Minibinder variants against Enterococcus thioredoxin

Target, thioredoxin from Enterococcus: MIIPKSIEELAGYAEKGKNVFFFTADWCGDCNFIKPQMPEIEAEFPQFKFIQVDRDEYIDVAAEWNIFGIPSFVVVNDGQELGRLVNKNRKTKDEIAGFLQRVEG

Starting design, a minibinder of 89 residues: NTMSKAGQEAFIKRWFKRQAARNGLGGVKWSDFKKFMEGSPLYKDVQSLWAKVNNAKSQNDRRRAFLRLLKVIGKIFKKFKKIEKAKMQ

Predicted complex (target, then binder):
């Protein structure tokens, strides 16, 4: 899991590469439920880089991208959004993997 | 949605307040940063990028312009921070 250290790094991932943006916060119980399972998901989808975005640190980005709940996922390939799983609900590993499979086609 | 000139300023002001608090500059006034930003050679880029955000034909174009805007005001803030930190020394 990549954690951007600056807006410059975050913007770089949003402009180039096949990336999954995982919007999260440390206080978020549903985020903490899925975080231990993320390495397994990452291993299943090695074609993606996984970018962890702190929603509070990058709240302006989250607002502009219409991220109205966490944990949420947005897939971007070379600046083009391919799909999103955005809501306030707790998500299971299988739901996230199913979403990523559908984005790939 | 387009963002008015007043809305653009309000956005950067809120953004500045968060950056200042995170960087030990909580006592520094918005008016000082605004003046510094408006005098920066990068300020034309700030104005151009707001226009690109408002006139974007797609969500992807809008998001790219918005991220570039954040990068530019971040660069201006980094220079401002260096100057303000020197005053504290």
């Amino acid at each position: 899991m990549i954690i951007p250290k600056s807006i410059e790094e975050l913007a770089g991932y949003a402009e180039k590469g096949k990336n999954v943006f995982f919007f999260t916060a440390d206080w978020c119980g549903d985020c903490n439920f899925i975080k231990p399972q993320m390495p397994e998901i990452e291993a299943e989808f090695p074609q993606f880089k996984f970018i962890q975005v702190d929603r509070d640190e990058y709240i302006d980005v989250a607002a502009e991208w219409n991220i109205f709940g966490i944990p949420s996922f947005v897939v971007v390939n070379d600046g083009q959004e391919l799909g999103r799983l955005v809501n306030k609900n707790r998500k299971t590993k299988d739901e996230i993997a199913g979403f990523l499979q559908r984005v790939e086609g | 949605n387009t963002m008015s000139k007043a809305g653009q300023e309000a956005f950067i002001k809120r953004w500045f307040k968060r950056q200042a608090a995170r960087n030990g500059l909580g006592g520094v006034k918005w008016s000082d940063f605004k003046k510094f930003m408006e005098g920066s050679p990068l300020y034309k880029d700030v104005q151009s990028l707001w226009a690109k955000v408002n006139n974007a034909k797609s969500q992807n174009d809008r998001r790219r312009a918005f991220l570039r805007l954040l990068k530019v005001i971040g660069k201006i803030f980094k220079k401002f921070k260096k100057i303000e930190k020197a005053k504290m020394q």

The site on the target combines nonpolar helical residues, including Ile7, Ala11, Val61 and Trp65, with many acidic ones, including Glu8, Glu15, Asp56, Glu57, Asp60 and Glu64. It extends to Gly79 in a loop and to Gln80 and Glu81 on a strand. The starting binder meets it with two helices: helix 1 lies by the target's Asp56 to Asp60 stretch, and helix 4 covers most of the remainder.

All structures and outcomes here are computational predictions from a structural model, plausible but not measured. Each design makes a single edit to the best design so far and is compared with it.

With phenylalanine in place of Arg18 on helix 1, the design is expected to be a far weaker binder than the start. The arginine rests against the target's Ile59 and forms a salt bridge with its Asp60. Phenylalanine has no charge to offer the aspartate, and the model cannot place it reliably, so the lost bridge is only a likely cause.

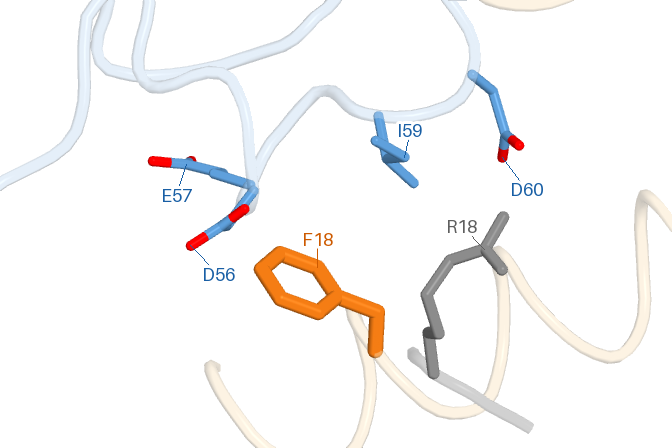
Phenylalanine in place of Arg18 near target Asp56, Glu57, Ile59 and Asp60, with the old side chain gray, the new one orange and target residues blue. Throughout, dashed lines are the polar contacts of just the one model drawn; only those that persist from model to model count as bonds in the text.

Tyrosine in place of Phe66, on helix 4, is expected to give a weaker binder. Both rings lie against the target's Asp60 and Glu64, so the contacts do not explain the difference. The added hydroxyl may be costly to bury without a good hydrogen bond.

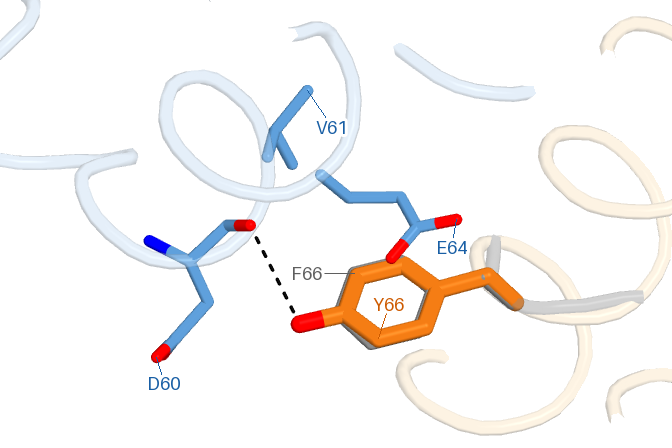
Tyrosine in place of Phe66, beside target Asp60, Val61 and Glu64.

A design with leucine in place of Phe11, on helix 1, is expected to be a stronger binder. Leucine touches the target's Asp60 just as the ring does, while the binder's Arg63 gains hydrogen bonds to target Asn66 and the backbone of target Glu64. The smaller side chain may let the binder settle more closely. Leu11 is carried forward.

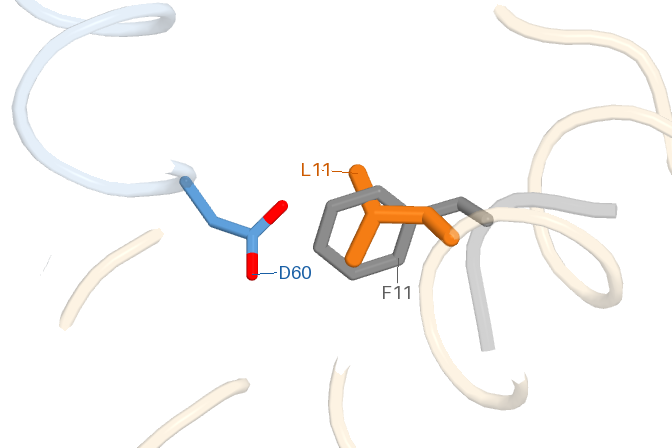
Leucine in place of Phe11, next to target Asp60.

Lysine in place of Arg18 is expected to make a much weaker binder. It forms a hydrogen bond to the backbone of target Asp56 but gives up both the Ile59 contact and the Asp60 salt bridge. Positive charge alone seems insufficient here, perhaps because lysine lacks arginine's reach and its flat guanidinium group, which pairs well with a carboxylate.

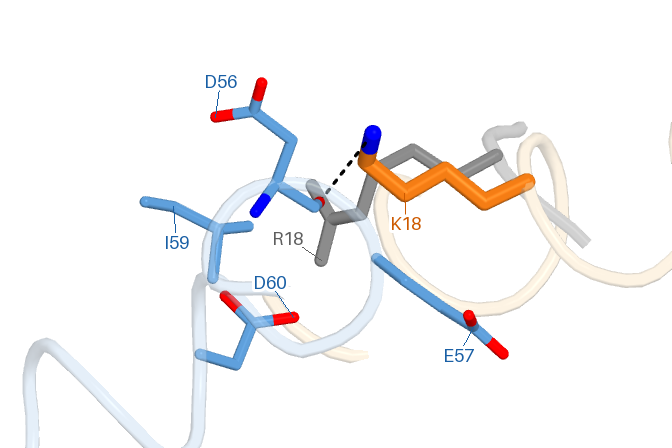
Lysine in place of Arg18, with target Asp56, Glu57, Ile59 and Asp60.

With histidine in place of Leu11, the prediction is a far weaker binder. Leucine sits against the target's Asp60, whereas histidine only grazes it. Since leucine and phenylalanine both keep this contact and both fare better, the position appears to prefer a nonpolar side chain despite its acidic neighbor.

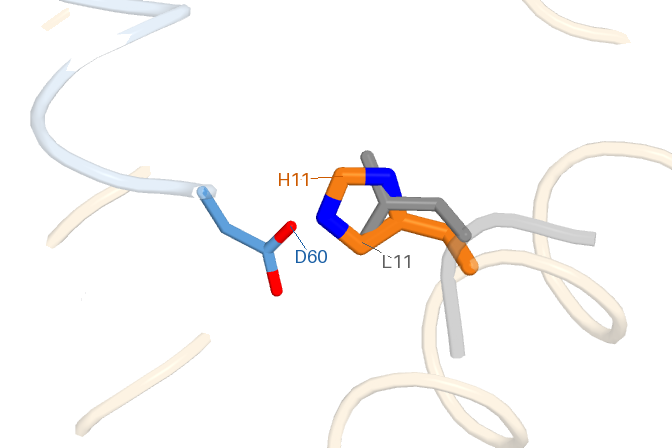
Histidine in place of Leu11, near target Asp60.

Phenylalanine in place of Leu67, on helix 4, is expected to yield a much weaker binder. Leucine occupies a hydrophobic patch made by the target's Ala11, Val61 and Trp65. The ring's position is uncertain in the model. It is just as suitable in polarity, so its bulk and rigidity are the more probable trouble.

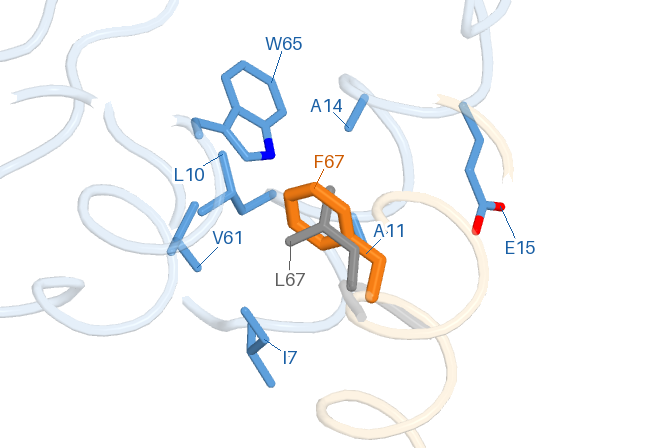
Phenylalanine in place of Leu67, among target residues including Ala11, Val61 and Trp65.

Glutamate in place of Gly7, on helix 1, leaves predicted binding about the same. Neither residue makes a lasting contact with the target, which probably explains why the added size and charge matter so little. The best design so far keeps Gly7.

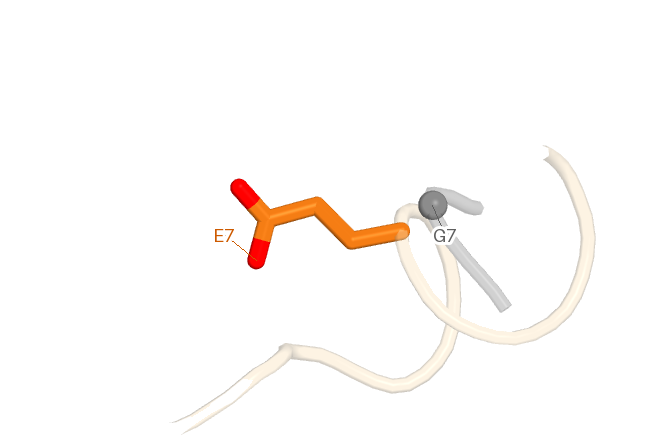
Glutamate in place of Gly7, with no target residue close enough to draw.

The design with tyrosine in place of Leu70, on helix 4, is expected to be a far weaker binder. Tyrosine retains leucine's contact with target Ile7 and adds a hydrogen bond to target Asp60, so the contacts alone do not account for the loss. The ring may crowd the interface or disturb an aspartate that the binder's Arg18 already uses.

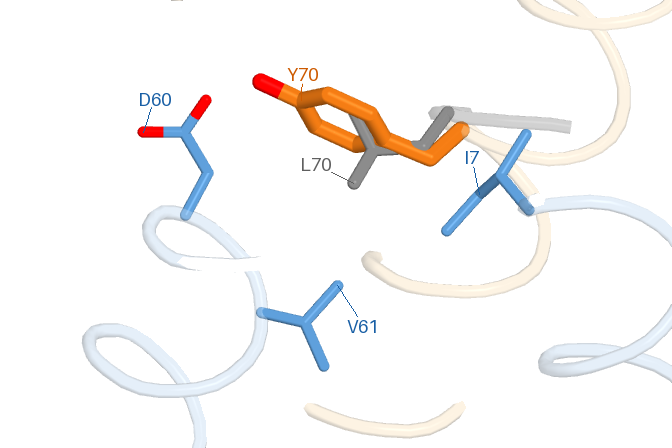
Tyrosine in place of Leu70, beside target Ile7, Asp60 and Val61.

Tyrosine in place of Arg22, on helix 1, is expected to produce a weaker binder. In the best design so far, this arginine lies along Glu57 in a target loop and forms a salt bridge with it. Tyrosine finds no stable partner. The binder's Arg64 gains a hydrogen bond to the backbone of target Gly79, apparently too little to offset the lost charge pair.

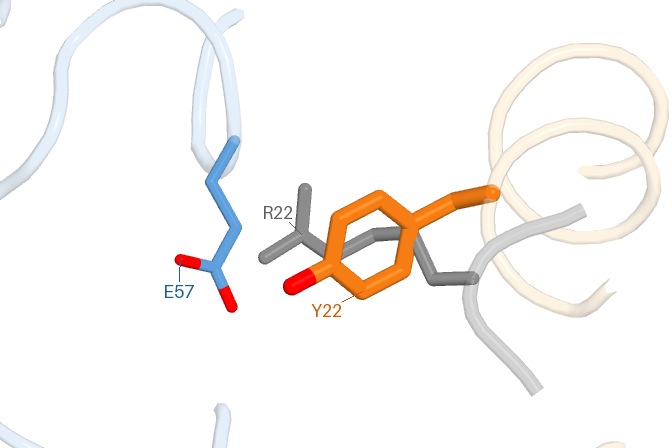
Tyrosine in place of Arg22, near target Glu57.

With arginine in place of Phe66, a much weaker binder is expected. The phenyl ring leans on the target's Asp60 and Glu64, which might seem to invite a positive charge, yet the model finds no dependable arrangement for arginine. Together with the tyrosine result at this position, that suggests a nonpolar ring suits the carbon portions of these acidic residues.

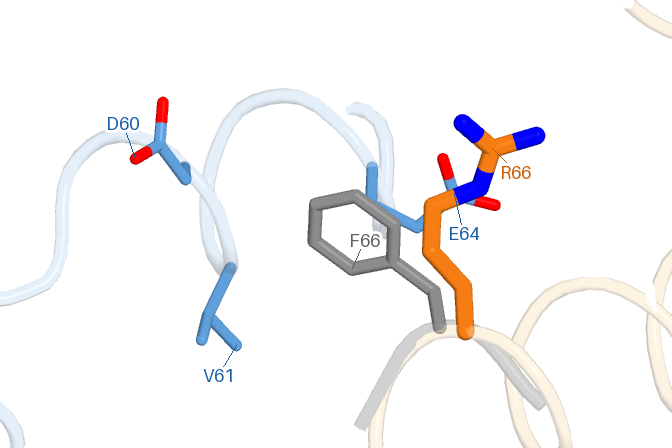
Arginine in place of Phe66, with target Asp60, Val61 and Glu64.

Isoleucine in place of Leu67 is expected to make a stronger binder. It keeps the contacts with target Ala11 and Val61 and trades the one with Trp65 for one with Ala14. The two side chains are the same size, but isoleucine branches nearer the backbone, a shape that may fit this patch better. Ile67 joins Leu11 in the best design so far.

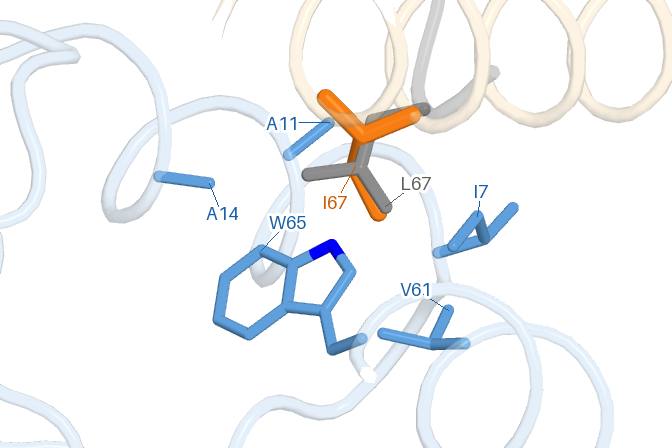
Isoleucine in place of Leu67, among target Ile7, Ala11, Ala14, Val61 and Trp65.

A design carrying phenylalanine in place of Asn60, on helix 4, is expected to be a far weaker binder. Asparagine touches target Gln80 and forms hydrogen bonds to it and to the backbone at Gly79 and Glu81. Phenylalanine lies against Gly79 and Gln80, but its ring cannot supply those bonds and may cover polar groups that then go unpaired.

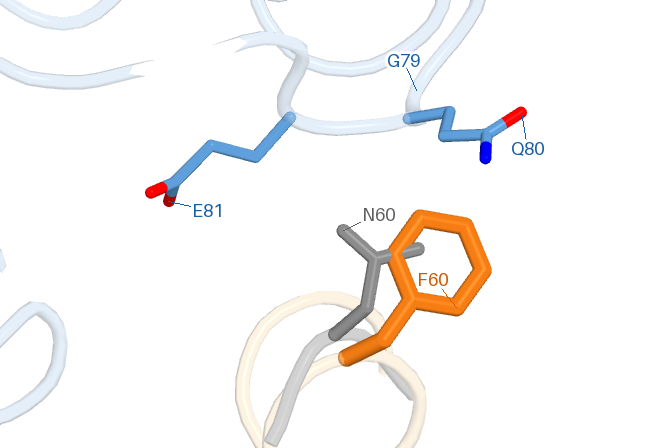
Phenylalanine in place of Asn60, beside target Gly79, Gln80 and Glu81.

For glutamate in place of Arg68, on helix 4, the expectation is a much weaker binder. Arginine lies against target Glu15 in a salt bridge, and the edit turns that pair into neighboring negative charges. The binder's Asn60 also loses its hydrogen bond to the backbone of target Gly79, so the repulsion may unsettle more than one contact.

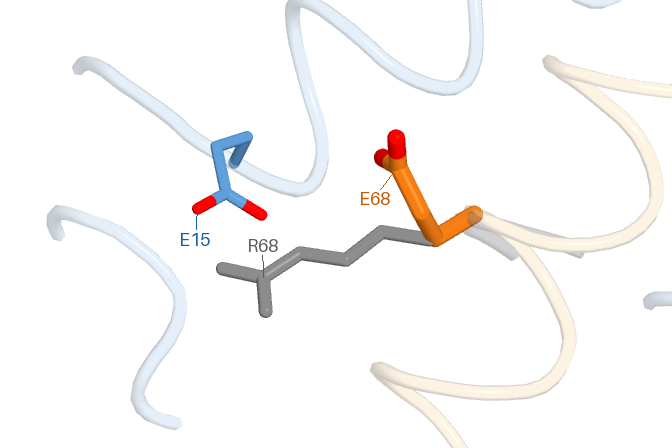
Glutamate in place of Arg68, next to target Glu15.

With valine in place of Arg68, the design is expected to bind about as well as the best design so far. Valine still touches target Glu15, though without a salt bridge. The bridge therefore looks dispensable, and the harm from glutamate probably comes mainly from repulsion. Arg68 stays.

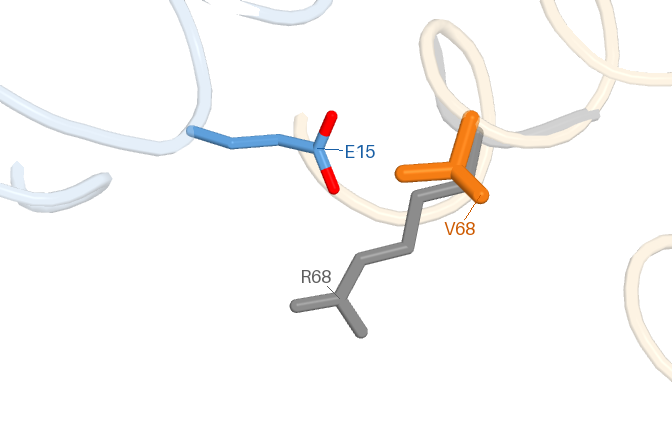
Valine in place of Arg68, next to target Glu15.

Valine in place of Asn60 is expected to give a weaker binder. It is close to asparagine in size but only brushes the target's Gly79, Gln80 and Glu81, and the hydrogen bonds disappear. The penalty is milder than with phenylalanine, but losses with both a small and a large nonpolar residue point to the value of the amide.

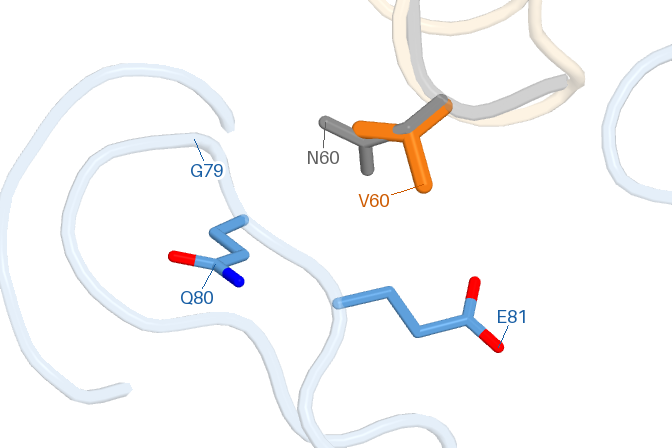
Valine in place of Asn60, with target Gly79, Gln80 and Glu81.

With histidine in place of Arg18, the design is expected to be a far weaker binder. Histidine holds no consistent contact with the target. Being shorter than arginine and mostly uncharged at neutral pH, it presumably can neither reach target Ile59 nor pair with Asp60.

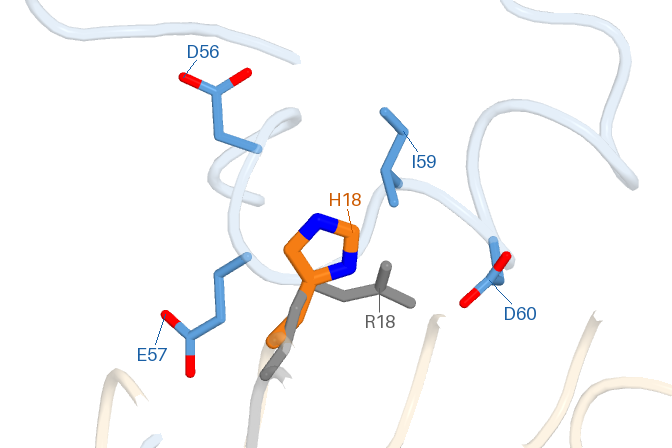
Histidine in place of Arg18, near target Asp56, Glu57, Ile59 and Asp60.

Tryptophan in place of Arg63, on helix 4, is expected to result in a much weaker binder. Although close to the target's positive Arg84, the arginine rests on target Trp65, hydrogen-bonds to Asn66 and forms a salt bridge with Glu81. The model leaves the new ring's placement unresolved. A bulky, neutral indole probably cannot fill all those roles.

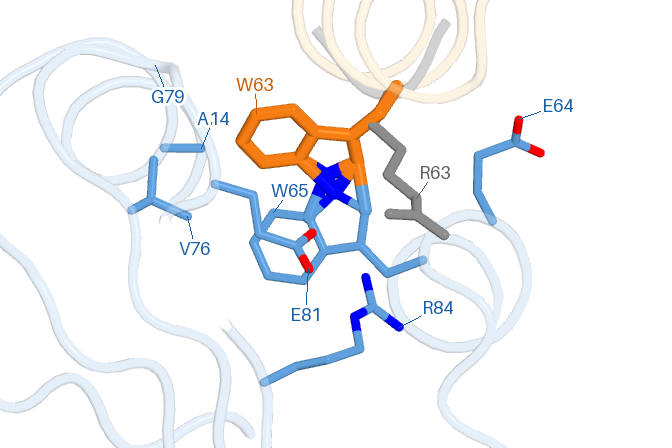
Tryptophan in place of Arg63, among target residues including Glu64, Trp65, Glu81 and Arg84.

Tyrosine in place of Arg18 is expected to make a far weaker binder. The ring lies on target Asp56 and Glu57 instead of engaging Ile59 and Asp60. The binder's Arg14 takes up a salt bridge with target Asp60, while its Arg63 loses the hydrogen bond to target Asn66. A bridge from another position does not seem to replace what Arg18 provides.

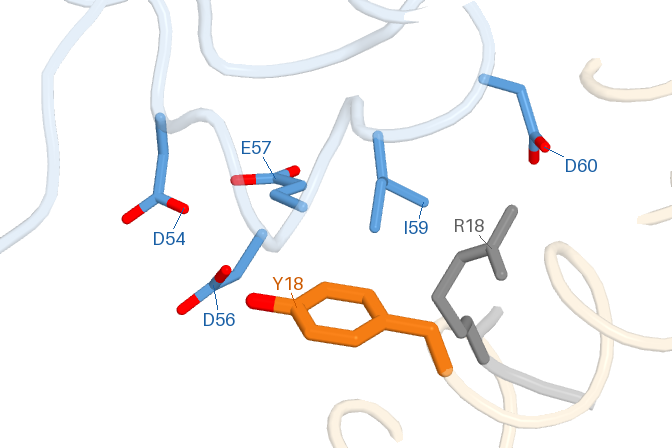
Tyrosine in place of Arg18, with target Asp54, Asp56, Glu57, Ile59 and Asp60.

With methionine in place of Arg64, on helix 4, the design is expected to be a far stronger binder. Arginine touches only target Gly79, whereas methionine also reaches Ala14 and Trp65. Target Trp65 additionally gains a contact with the binder's Ile67 and a hydrogen bond with the backbone of the binder's Arg63, although the binder's Asn60 loses its hydrogen bond to target Gln80. A flexible, nonpolar chain likely suits this hydrophobic spot better than a charged one. Met64 is kept.

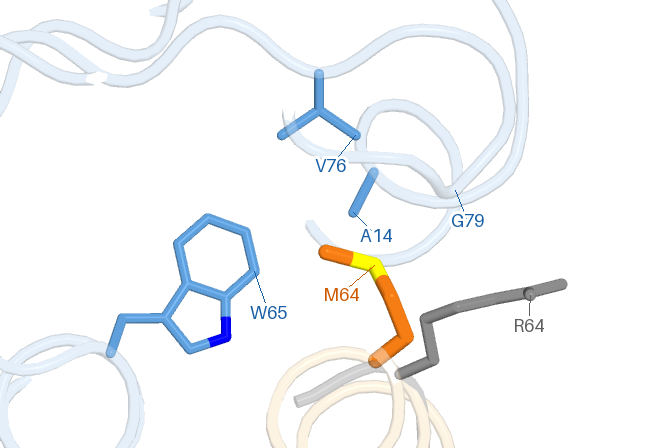
Methionine in place of Arg64, beside target Ala14, Trp65, Val76 and Gly79.

The best design overall carries Leu11, Met64 and Ile67, and is expected to be a far stronger binder than the start. Its interface is modelled with confidence.

Its sequence is: NTMSKAGQEALIKRWFKRQAARNGLGGVKWSDFKKFMEGSPLYKDVQSLWAKVNNAKSQNDRRMAFIRLLKVIGKIFKKFKKIEKAKMQ

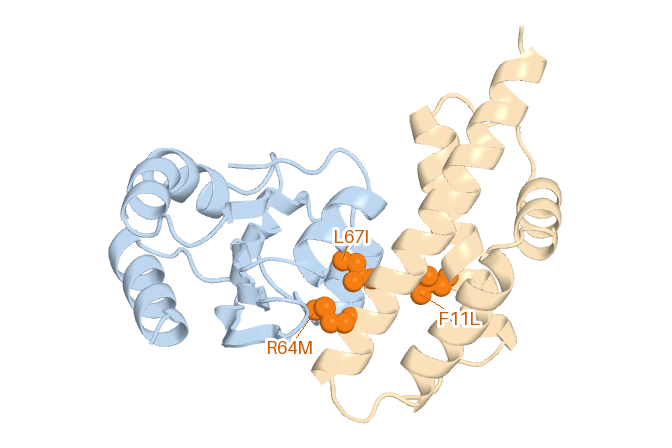
The whole final complex, with the target pale blue, the binder pale orange and the side chains that differ from the start as orange spheres.

The predictions favor a binder that covers the target's hydrophobic patch with aliphatic side chains of suitable shape. Methionine at binder position 64 and isoleucine at 67 together cover target Leu10, Ala11, Ala14, Val61 and Trp65. Leucine at 70 meets target Ile7, and phenylalanine at 66 lies over target Asp60 and Glu64. Leucine is the best of the residues tried at 11, though it is not among the final design's steady contacts and may act indirectly.

Around that patch, the predictions favor specific polar partners. Binder position 18 calls for arginine against target Ile59 and Asp60, and every substitute tried, even lysine, fares far worse. Arginine is also preferred at 63, by target Trp65, Asn66 and Glu81, and at 22, by target Glu57, though each is compared with only one aromatic alternative. Asparagine at 60 supplies hydrogen bonds to the target backbone. Position 68 accepts arginine or valine, and position 7, away from the target, accepts glycine or glutamate.

The edits to avoid, as modelled, are aromatic rings at binder positions 67 and 70, more polar side chains at 11 and 66, nonpolar ones at 60, and a negative charge facing target Glu15. Although the site is rich in acids, an extra positive charge or hydrogen bond does not by itself improve predicted binding, and every gain here comes from a nonpolar side chain that appears to fit better.